# Mutational analysis of a minibinder against NifQ

The target, nitrogen fixation protein NifQ or a domain of it: MPNVHHIGVLTVAVPTVDAARQTGIAVDHCDDCQTLYFSRPCQMGLKLFDDYVLFRFFSRALEEIEMGIATATEATGLSLRELRDTTRSFPARLIRAFALQEASDCVPDAEEQLLRDMLLAHVRPGDPEGVRFAKIIARRSMREDHLWRDLGLHDKAELRRLLFAHFPALAAGNTSNMRWKKYFYRKICEAEGFFLCSAPSCKECGDFNECFLPEESGSLSGAAEFVGREILKT

The starting design, an 86-residue minibinder: MDLSLEELLELARSGEVFSREEYKEFIRSVEELLASGDVDEEDREQLRALLYFFLRMVLVYRAFKPTPSQLREEQSYGRRLMDIER

Predicted complex (target, then binder):
């Protein structure tokens, strides 16, 4: 009797282990709670892979919520309505862990909104899961860590699979295997017509200018500190 | 950091290049002013231009890892594009 799928930390009931084996999905079993979860997808079908990613991500979001670092809408980039819809089939104890009553819808800032809009424009037609992932990816991209880690994924290959599944044209354009967040911002900048995207110099600007210093903030921070502090004094 | 429209304009016109984090703070200040609802349409247009200018500088940091020279060029270009210089 299927009613909830169990993947990773989050539980989703599946009909049987036999049904999961018929699809060629690697399945692990937790002896303590008699739950099934997917350890790593090597031949997982697209729908089950999407569920795997979502549950990996929700595990990361729940950690932040439990620590009091973020509310559910802040951690996920999803609205209260989207969260209620997405979690409808979850066990009641897990739904309570999202603490939706403590959250309110929040508006993405200008940077997140640009990335969100670019991703939404590249979602495969008729793909509501892709719409949800666009919002999640944009929100998690605002953090400083590797995107695949902030999504709770095992490695960059899982992120690549997710992006090809839901944003195929966008993902195919990363022919130089650029880090995904940098690639997203490059695509935004190309669309907005930046000086650095001029044809002859665009290939020469990017990555190699970063090799000789840990950060570029030192000299620029000094300039910004001067102007900002002068204004604040007045 | 709660900056006024006049302070934000002075920052954008200064010719100084700021850090990515500082540009994000300027963006937040602009967004707060726009959300207040007490800004007339002329000031609102100016705030939108500032928002886009500061946002372009953040995007440069995220997309290119720019050199100081490249930052100054994009900053100068952005001021002209958004008609902020005066």
């Amino acid at each position: 009797m299927p009613n909830v799928h169990h993947i990773g930390v989050l539980t989703v009931a599946v009909p049987t282990v036999d049904a999961a084996r018929q699809t060629g999905i690697a399945v692990d079993h937790c002896d303590d709670c008699q739950t099934l979860y997917f350890s790593r997808p090597c031949q997982m079908g697209l729908k089950l892979f999407d569920d795997y990613v979502l549950f990996r991500f929700f595990s990361r979001a729940l950690e932040e919520i439990e620590m009091g670092i973020a509310t559910a809408t802040e951690a996920t980039g999803l609205s209260l309505r989207e969260l209620r819809d997405t979690t409808r089939s979850f066990p009641a104890r897990l739904i309570r862990a999202f603490a939706l009553q403590e959250a309110s819808d929040c508006v993405p800032d200008a940077e997140e909104q640009l990335l969100r809009d670019m991703l939404l424009a590249h979602v495969r037609p008729g793909d509501p899961e892709g719409v949800r992932f666009a919002k999640i990816i944009a929100r998690r991209s605002m953090r400083e860590d590797h995107l695949w880690r902030d999504l709770g994924l095992h490695d960059k290959a899982e992120l690549r699979r997710l992006l090809f599944a839901h944003f195929p044209a966008l993902a195919a354009g990363n022919t130089s295997n650029m880090r995904w967040k940098k690639y997203f911002y490059r695509k935004i900048c190309e669309a907005e017509g930046f000086f650095l995207c001029s044809a002859p110099s665009c290939k020469e600007c990017g990555d190699f200018n970063e090799c000789f210093l840990p950060e570029e903030s030192g000299s620029l921070s000094g300039a910004a500190e001067f102007v900002g502090r002068e204004i604040l004094k007045t | 950091m709660d900056l006024s429209l006049e302070e934000l304009l002075e920052l954008a016109r200064s010719g100084e290049v700021f850090s990515r984090e500082e540009y994000k703070e300027f963006i937040r200040s602009v967004e707060e002013l726009l959300a207040s609802g007490d800004v007339d349409e002329e000031d609102r247009e100016q705030l939108r231009a500032l928002l886009y200018f500061f946002l372009r500088m953040v995007l440069v940091y995220r997309a290119f890892k720019p050199t100081p020279s490249q930052l100054r060029e994009e900053q100068s270009y952005g001021r002209r594009l958004m008609d902020i210089e005066r």

The site combines an acidic patch (target Asp109, Glu111 and Glu144) with a largely nonpolar surface that includes target Leu114, Tyr185 and Phe194 to Cys197. Binder helix 2 supplies salt bridges, helix 3 spans both regions, and helix 4 lies against target Phe195 and Leu196. All structures and binding outcomes here are computed predictions, and none comes from an assay.

Each variant is compared with its parent, the best design at that point. All mutations are in the binder, and residues numbered above 100 belong to the target.

## Helix 3 and the salt bridges of helix 2

Introducing Tyr52Asn and Ala63Lys gives a large decline in predicted binding. In the parent, Tyr52 hydrogen-bonds to target Glu192, while Ala63 nestles against target Tyr185 and Arg186. The variant has no reliable placement on the target. A long, positive lysine may fit poorly beside Arg186, although neither mutation is tested alone.

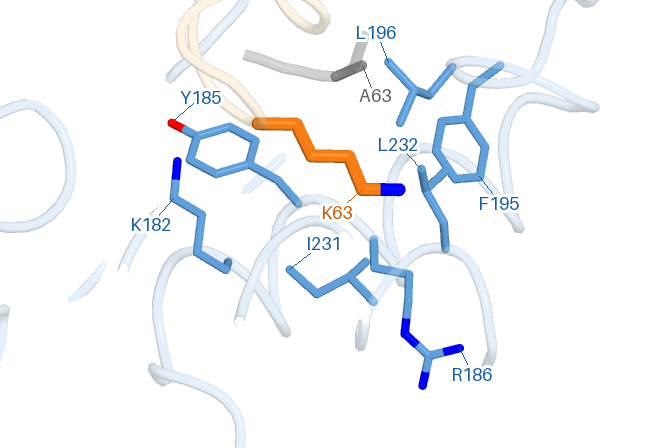
Ala63Lys near target Tyr185 and Arg186, with the old side chain gray, the new one orange and target residues blue. Dashes in these pictures mark polar contacts in a single prediction; the text counts only contacts that most of the models share.

Set against the parent, the Tyr52Arg, Ala63Tyr variant is predicted to bind far more weakly. Its position is also uncertain. Arginine could in principle pair with target Glu192, whereas a tyrosine ring needs much more room than Ala63 occupies. Crowding at position 63 would account for both variants.

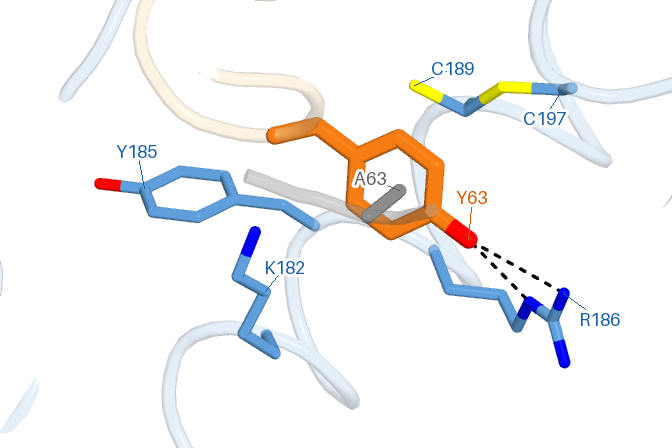
Ala63Tyr with target Tyr185, Arg186 and Cys189.

Predicted binding by the Arg20Asn, Phe64Ile variant trails far behind that of the parent. Arg20 normally forms a salt bridge with target Glu144, and Phe64 rests on target Arg186, Cys189, Leu196 and Cys197. No dependable arrangement emerges. The shorter asparagine may lack the necessary reach, or the branched isoleucine may substitute poorly for a flat ring.

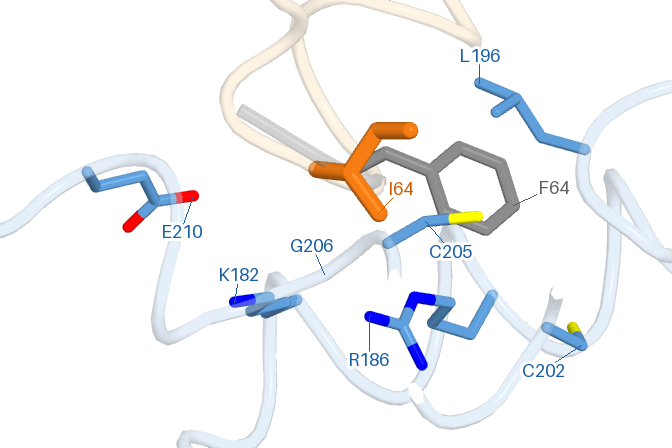
Phe64Ile, laid onto the parent's pose, near target Arg186 and Leu196.

With Lys24Asn and Leu59Tyr, the modelled binder appears to hold the target much less tightly. The pair removes the charge that meets target Glu111 and enlarges a side chain seated among target Leu114, Tyr185 and Phe194. Either could be responsible, and the complex is too uncertain to tell.

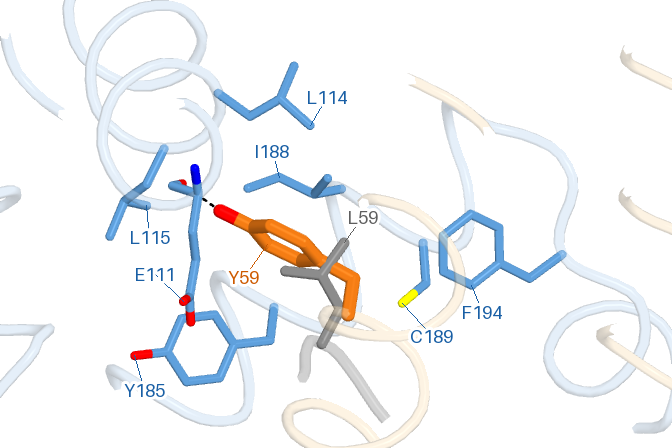
Leu59Tyr among target Leu114, Tyr185 and Phe194.

## Helix 4 and positions along helix 3

There is reason to expect that Glu10Asn with Tyr77Ser makes binding neither stronger nor weaker. Position 10, in helix 1, has no persistent target contact in either form. Tyr77 lies against target Phe195, which serine only grazes as the binder shifts. That aromatic contact therefore seems dispensable, and the starting design remains the parent.

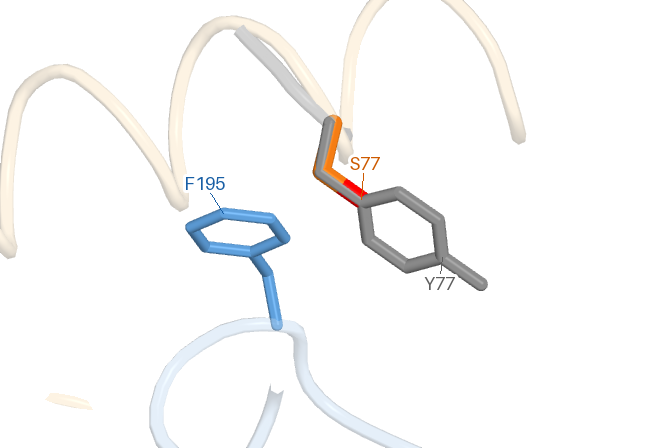
Tyr77Ser beside target Phe195, with the old binder laid onto the new pose.

Combining Leu55Ser and Tyr77Arg brings a steep drop in predicted binding. Leu55 covers target Ala110, Glu111 and Leu114, a surface that a small polar serine would leave exposed. The variant cannot be placed with confidence. Since Tyr77 appears replaceable, Leu55Ser is the likelier cause, though arginine may carry its own cost.

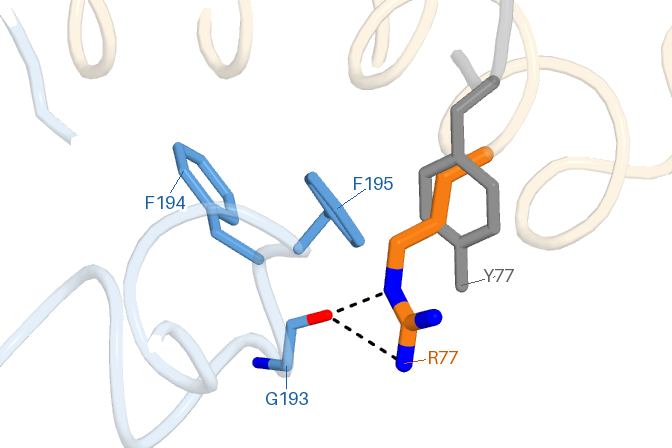
Tyr77Arg near target Gly193, Phe194 and Phe195.

The Arg62Asn, Lys65Asn variant and the parent are predicted to bind about equally. Arg62 forms a salt bridge with target Glu111 and hydrogen-bonds to Tyr185 and the Ser141 backbone, but lies near the like-charged Lys181. In a shifted pose, asparagine hydrogen-bonds to Glu111 and still rests on Tyr185. Relief of repulsion may offset the lost bonds. Loop position 65 stays peripheral, and neither mutation is kept.

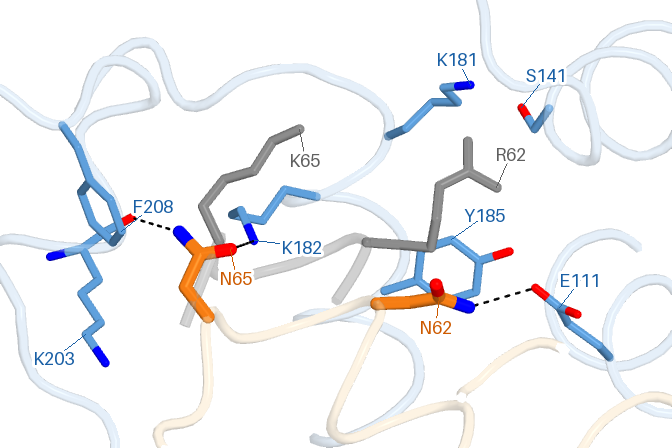
Arg62Asn and Lys65Asn with target Glu111, Ser141, Lys181, Lys182 and Tyr185.

Computed binding by the Arg56Glu, Phe64Val variant falls well short of the parent's. Arg56 originally leans on target Phe194; the variant's contacts cannot be assigned reliably. Glutamate brings negative charge to the region near target Glu192, and valine, like isoleucine, replaces the ring at 64 with a short, β-branched side chain. Both are plausible liabilities.

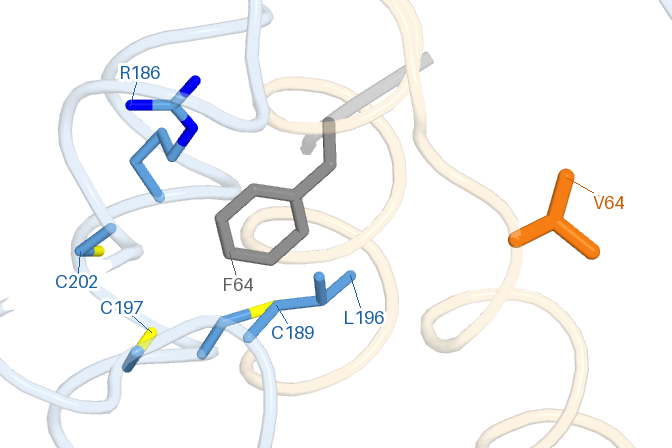
Phe64Val, laid onto the parent's pose, with target Arg186, Cys189, Leu196 and Cys197.

With Tyr52Arg and Tyr77Glu, the binder is predicted to bind more tightly. The tyrosine contacts with target Glu192 and Phe195 disappear, and neither replacement finds a lasting partner. The binder shifts, bringing its Val58 against target Glu111, but the contacts do not clearly explain the gain. The tolerance of Arg52 does point to Ala63Tyr as the problem in their earlier pairing. This variant becomes the parent.

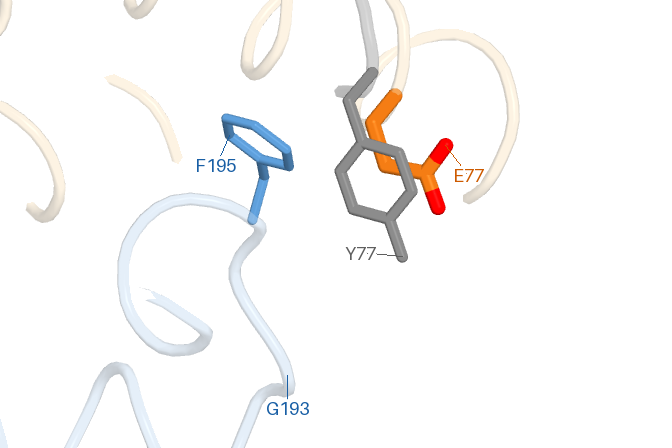
Tyr77Glu near target Gly193 and Phe195.

## The nonpolar face of helix 3

Leu55Tyr together with Phe64Tyr is expected to weaken binding. Tyr55 keeps target Ala110 and Leu114 but exchanges Glu111 for Phe194. Tyr64 leaves target Arg186 and Cys197 for Ser198, Ala199 and Pro200. The pose changes, and binder Glu31 loses its hold on target Asp109 and Ala110. Despite some new contacts, the added bulk may displace the binder from a better fit.

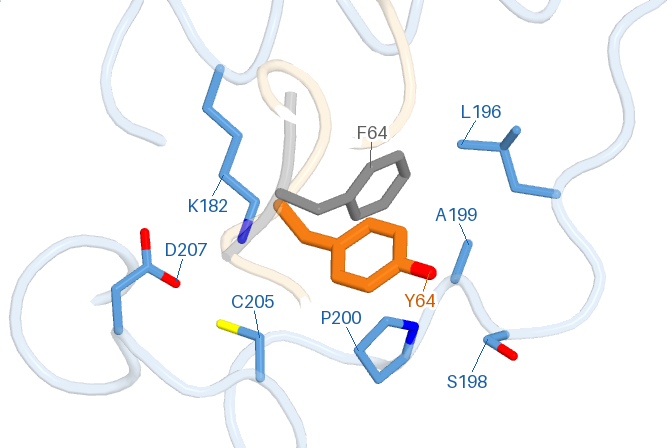
Phe64Tyr with target Leu196, Ser198, Ala199 and Pro200.

Introducing Val60Ile alone improves predicted binding. Valine rests on target Phe194, whereas isoleucine only brushes Leu196. Elsewhere, binder Arg20 and Arg52 gain salt bridges with target Glu111 and Glu192, respectively, and Arg62 trades its hydrogen bond to Tyr185 for one to the Arg143 backbone. The extra carbon may act indirectly, by adjusting how the helices sit. Ile60 is carried forward.

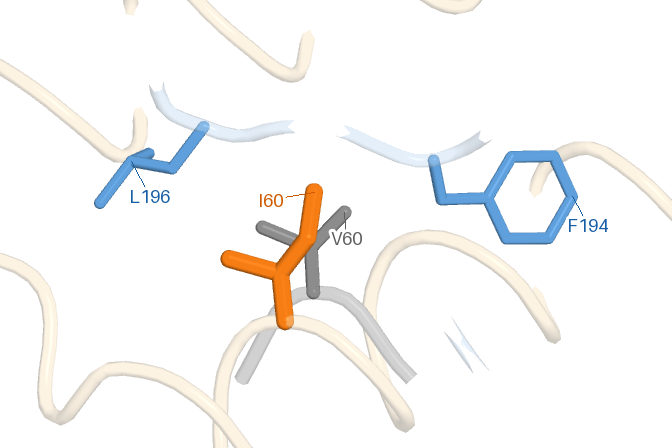
Val60Ile with target Phe194 and Leu196.

Compared with this parent, the Phe64Tyr variant is predicted to bind much the same. Tyrosine preserves the contacts with target Arg186 and Leu196 and adds Cys189. The hydroxyl seems tolerated, which suggests that Leu55Tyr drove the earlier decline, albeit in a different parent. Phe64 is retained.

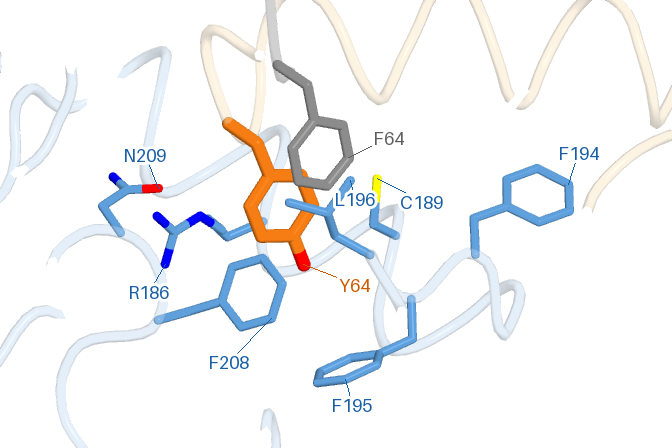
Phe64Tyr with target Arg186, Cys189 and Leu196.

## The acidic patch and adjoining contacts

Predicted binding by the Arg20His, Lys24Tyr variant is far below that of the parent. Arg20 pairs with target Glu111 and Glu144, and Lys24 with Asp109 and Glu111. After the pose shifts, His20 has no stable partner, while Tyr24 touches and hydrogen-bonds to Glu111. Removing both positive charges probably leaves the acidic patch poorly complemented.

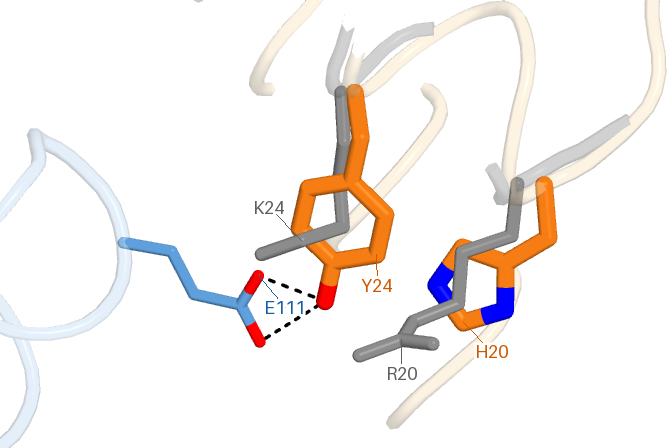
Arg20His and Lys24Tyr beside target Glu111, with the old binder laid onto the new pose.

With Arg62Ser, the binder is computed to bind much less tightly. Serine still touches target Tyr185 but loses the salt bridge to Glu111 and the hydrogen bonds to the Ser141 and Arg143 backbones. The binder moves, and its Arg20, Lys24 and Arg52 each lose a salt bridge. Asparagine, tolerated in an earlier parent, still reached Glu111, so that polar link may matter more than charge itself.

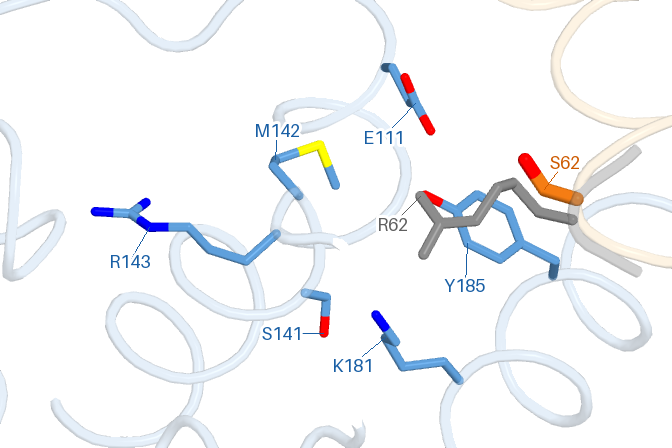
Arg62Ser with target Glu111, Ser141, Arg143 and Tyr185.

Arg20Tyr with Phe64Met can be expected to leave binding essentially unchanged. Tyr20 gives up the salt bridges but lies against target Glu111 and hydrogen-bonds to it in a shifted pose. Met64 only skims target Lys182 and Arg186. Neither a charge at 20 nor a ring at 64 thus seems essential, although the mutations may compensate for each other. The parent stands.

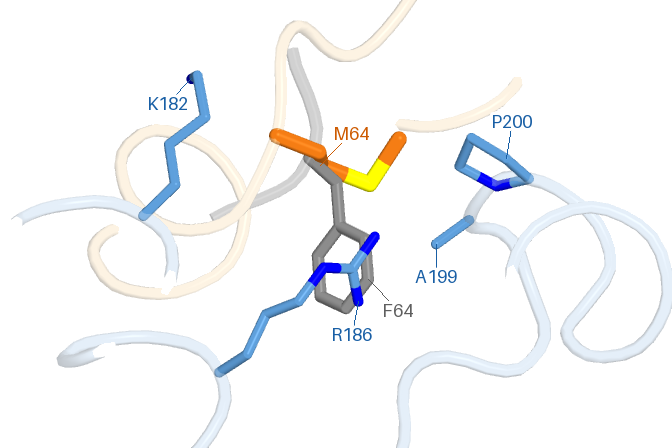
Phe64Met near target Lys182 and Arg186, with the old binder laid onto the new pose.

Introducing Arg20Lys and Ile60Gly causes a large loss of predicted binding. Lysine keeps the charge yet engages neither target Glu111 nor Glu144. Glycine loses the light contact with target Leu196, and binder Arg62 loses its bonds to the target backbone. Lysine's more limited hydrogen bonding may contribute, as may glycine's tendency to destabilize helices.

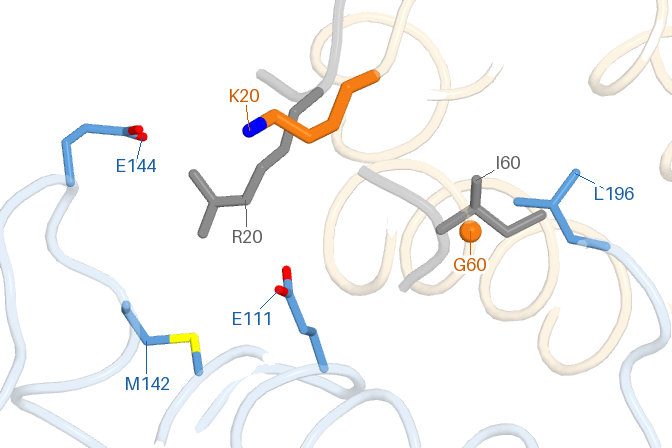
Arg20Lys and Ile60Gly with target Glu111, Glu144 and Leu196.

Relative to the parent, the Val58His, Ile60Trp variant is predicted to be a far weaker binder. His58 adds a hydrogen bond to target Glu111, and Trp60 contacts Leu196 more fully than isoleucine does. However, the binder shifts, its Leu59 lifts off target Leu114 and Ile188, and Arg20 loses Glu111. The larger side chains may gain local contacts at the expense of central packing.

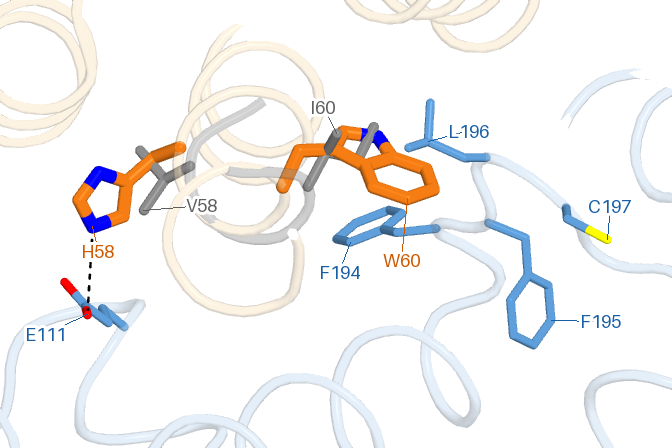
Val58His and Ile60Trp with target Glu111 and Leu196, with the old binder laid onto the new pose.

## The junction of helix 3 and its loop

Predicted binding by the Phe64Trp, Lys65Asp variant surpasses that of the parent. Tryptophan keeps target Arg186 and exchanges Leu196 for Ser198, Ala199 and Pro200. Lys65 sits near the like-charged target Arg179, whereas aspartate lightly touches Lys182. Broader ring packing and less repulsion could each help, outweighing the lost salt bridge between binder Arg52 and target Glu192. Both mutations are kept.

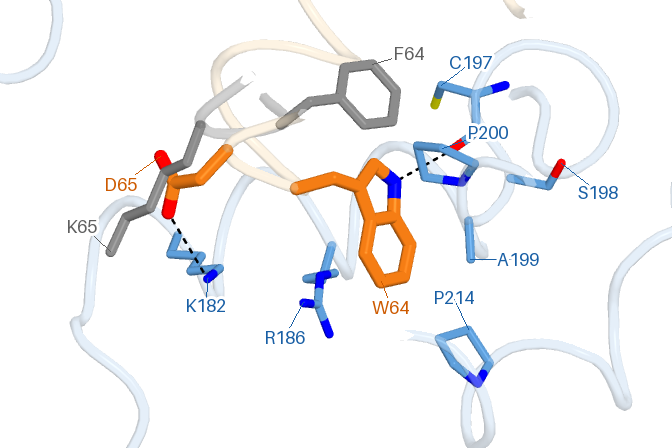
Phe64Trp and Lys65Asp with target Lys182, Arg186, Ser198, Ala199 and Pro200.

## What the predictions favor

The best design carries Tyr52Arg, Val60Ile, Phe64Trp, Lys65Asp and Tyr77Glu. Its interface is modelled with confidence, and it is predicted to bind far better than the starting design.

Its sequence is: MDLSLEELLELARSGEVFSREEYKEFIRSVEELLASGDVDEEDREQLRALLRFFLRMVLIYRAWDPTPSQLREEQSEGRRLMDIER

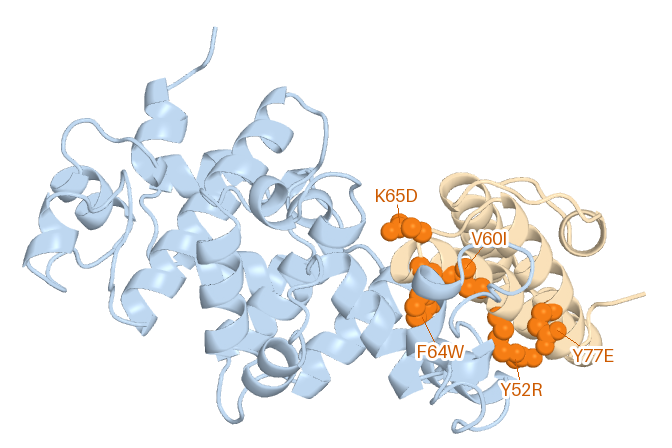
The final complex, with the target pale blue, the binder pale orange and side chains that differ from the start as orange spheres.

At the target's acidic patch, the predictions favor long hydrogen-bond donors: binder Arg20, Lys24 and Arg62, converging on target Glu111. Tyrosine at 20 and asparagine at 62 are tolerated in variants where they still reach that glutamate. Every replacement that fails to reach it accompanies a large predicted loss.

Along helix 3, the models favor moderately sized nonpolar residues: leucines at 55 and 59 over target Leu114, isoleucine at 60, and a small alanine at 63 against target Tyr185 and Arg186. Position 64 accepts large side chains, and the preferred combination is tryptophan there with aspartate at 65, facing a basic part of the target. The original tyrosines at 52 and 77 appear unnecessary.

The predictions argue against extra bulk at 55, 59 or 63, serine at 55 or 62, glycine or tryptophan at 60, and β-branched residues at 64. Apart from Arg62Ser, these cautions rest on paired mutations, so they apply less certainly to each substitution alone.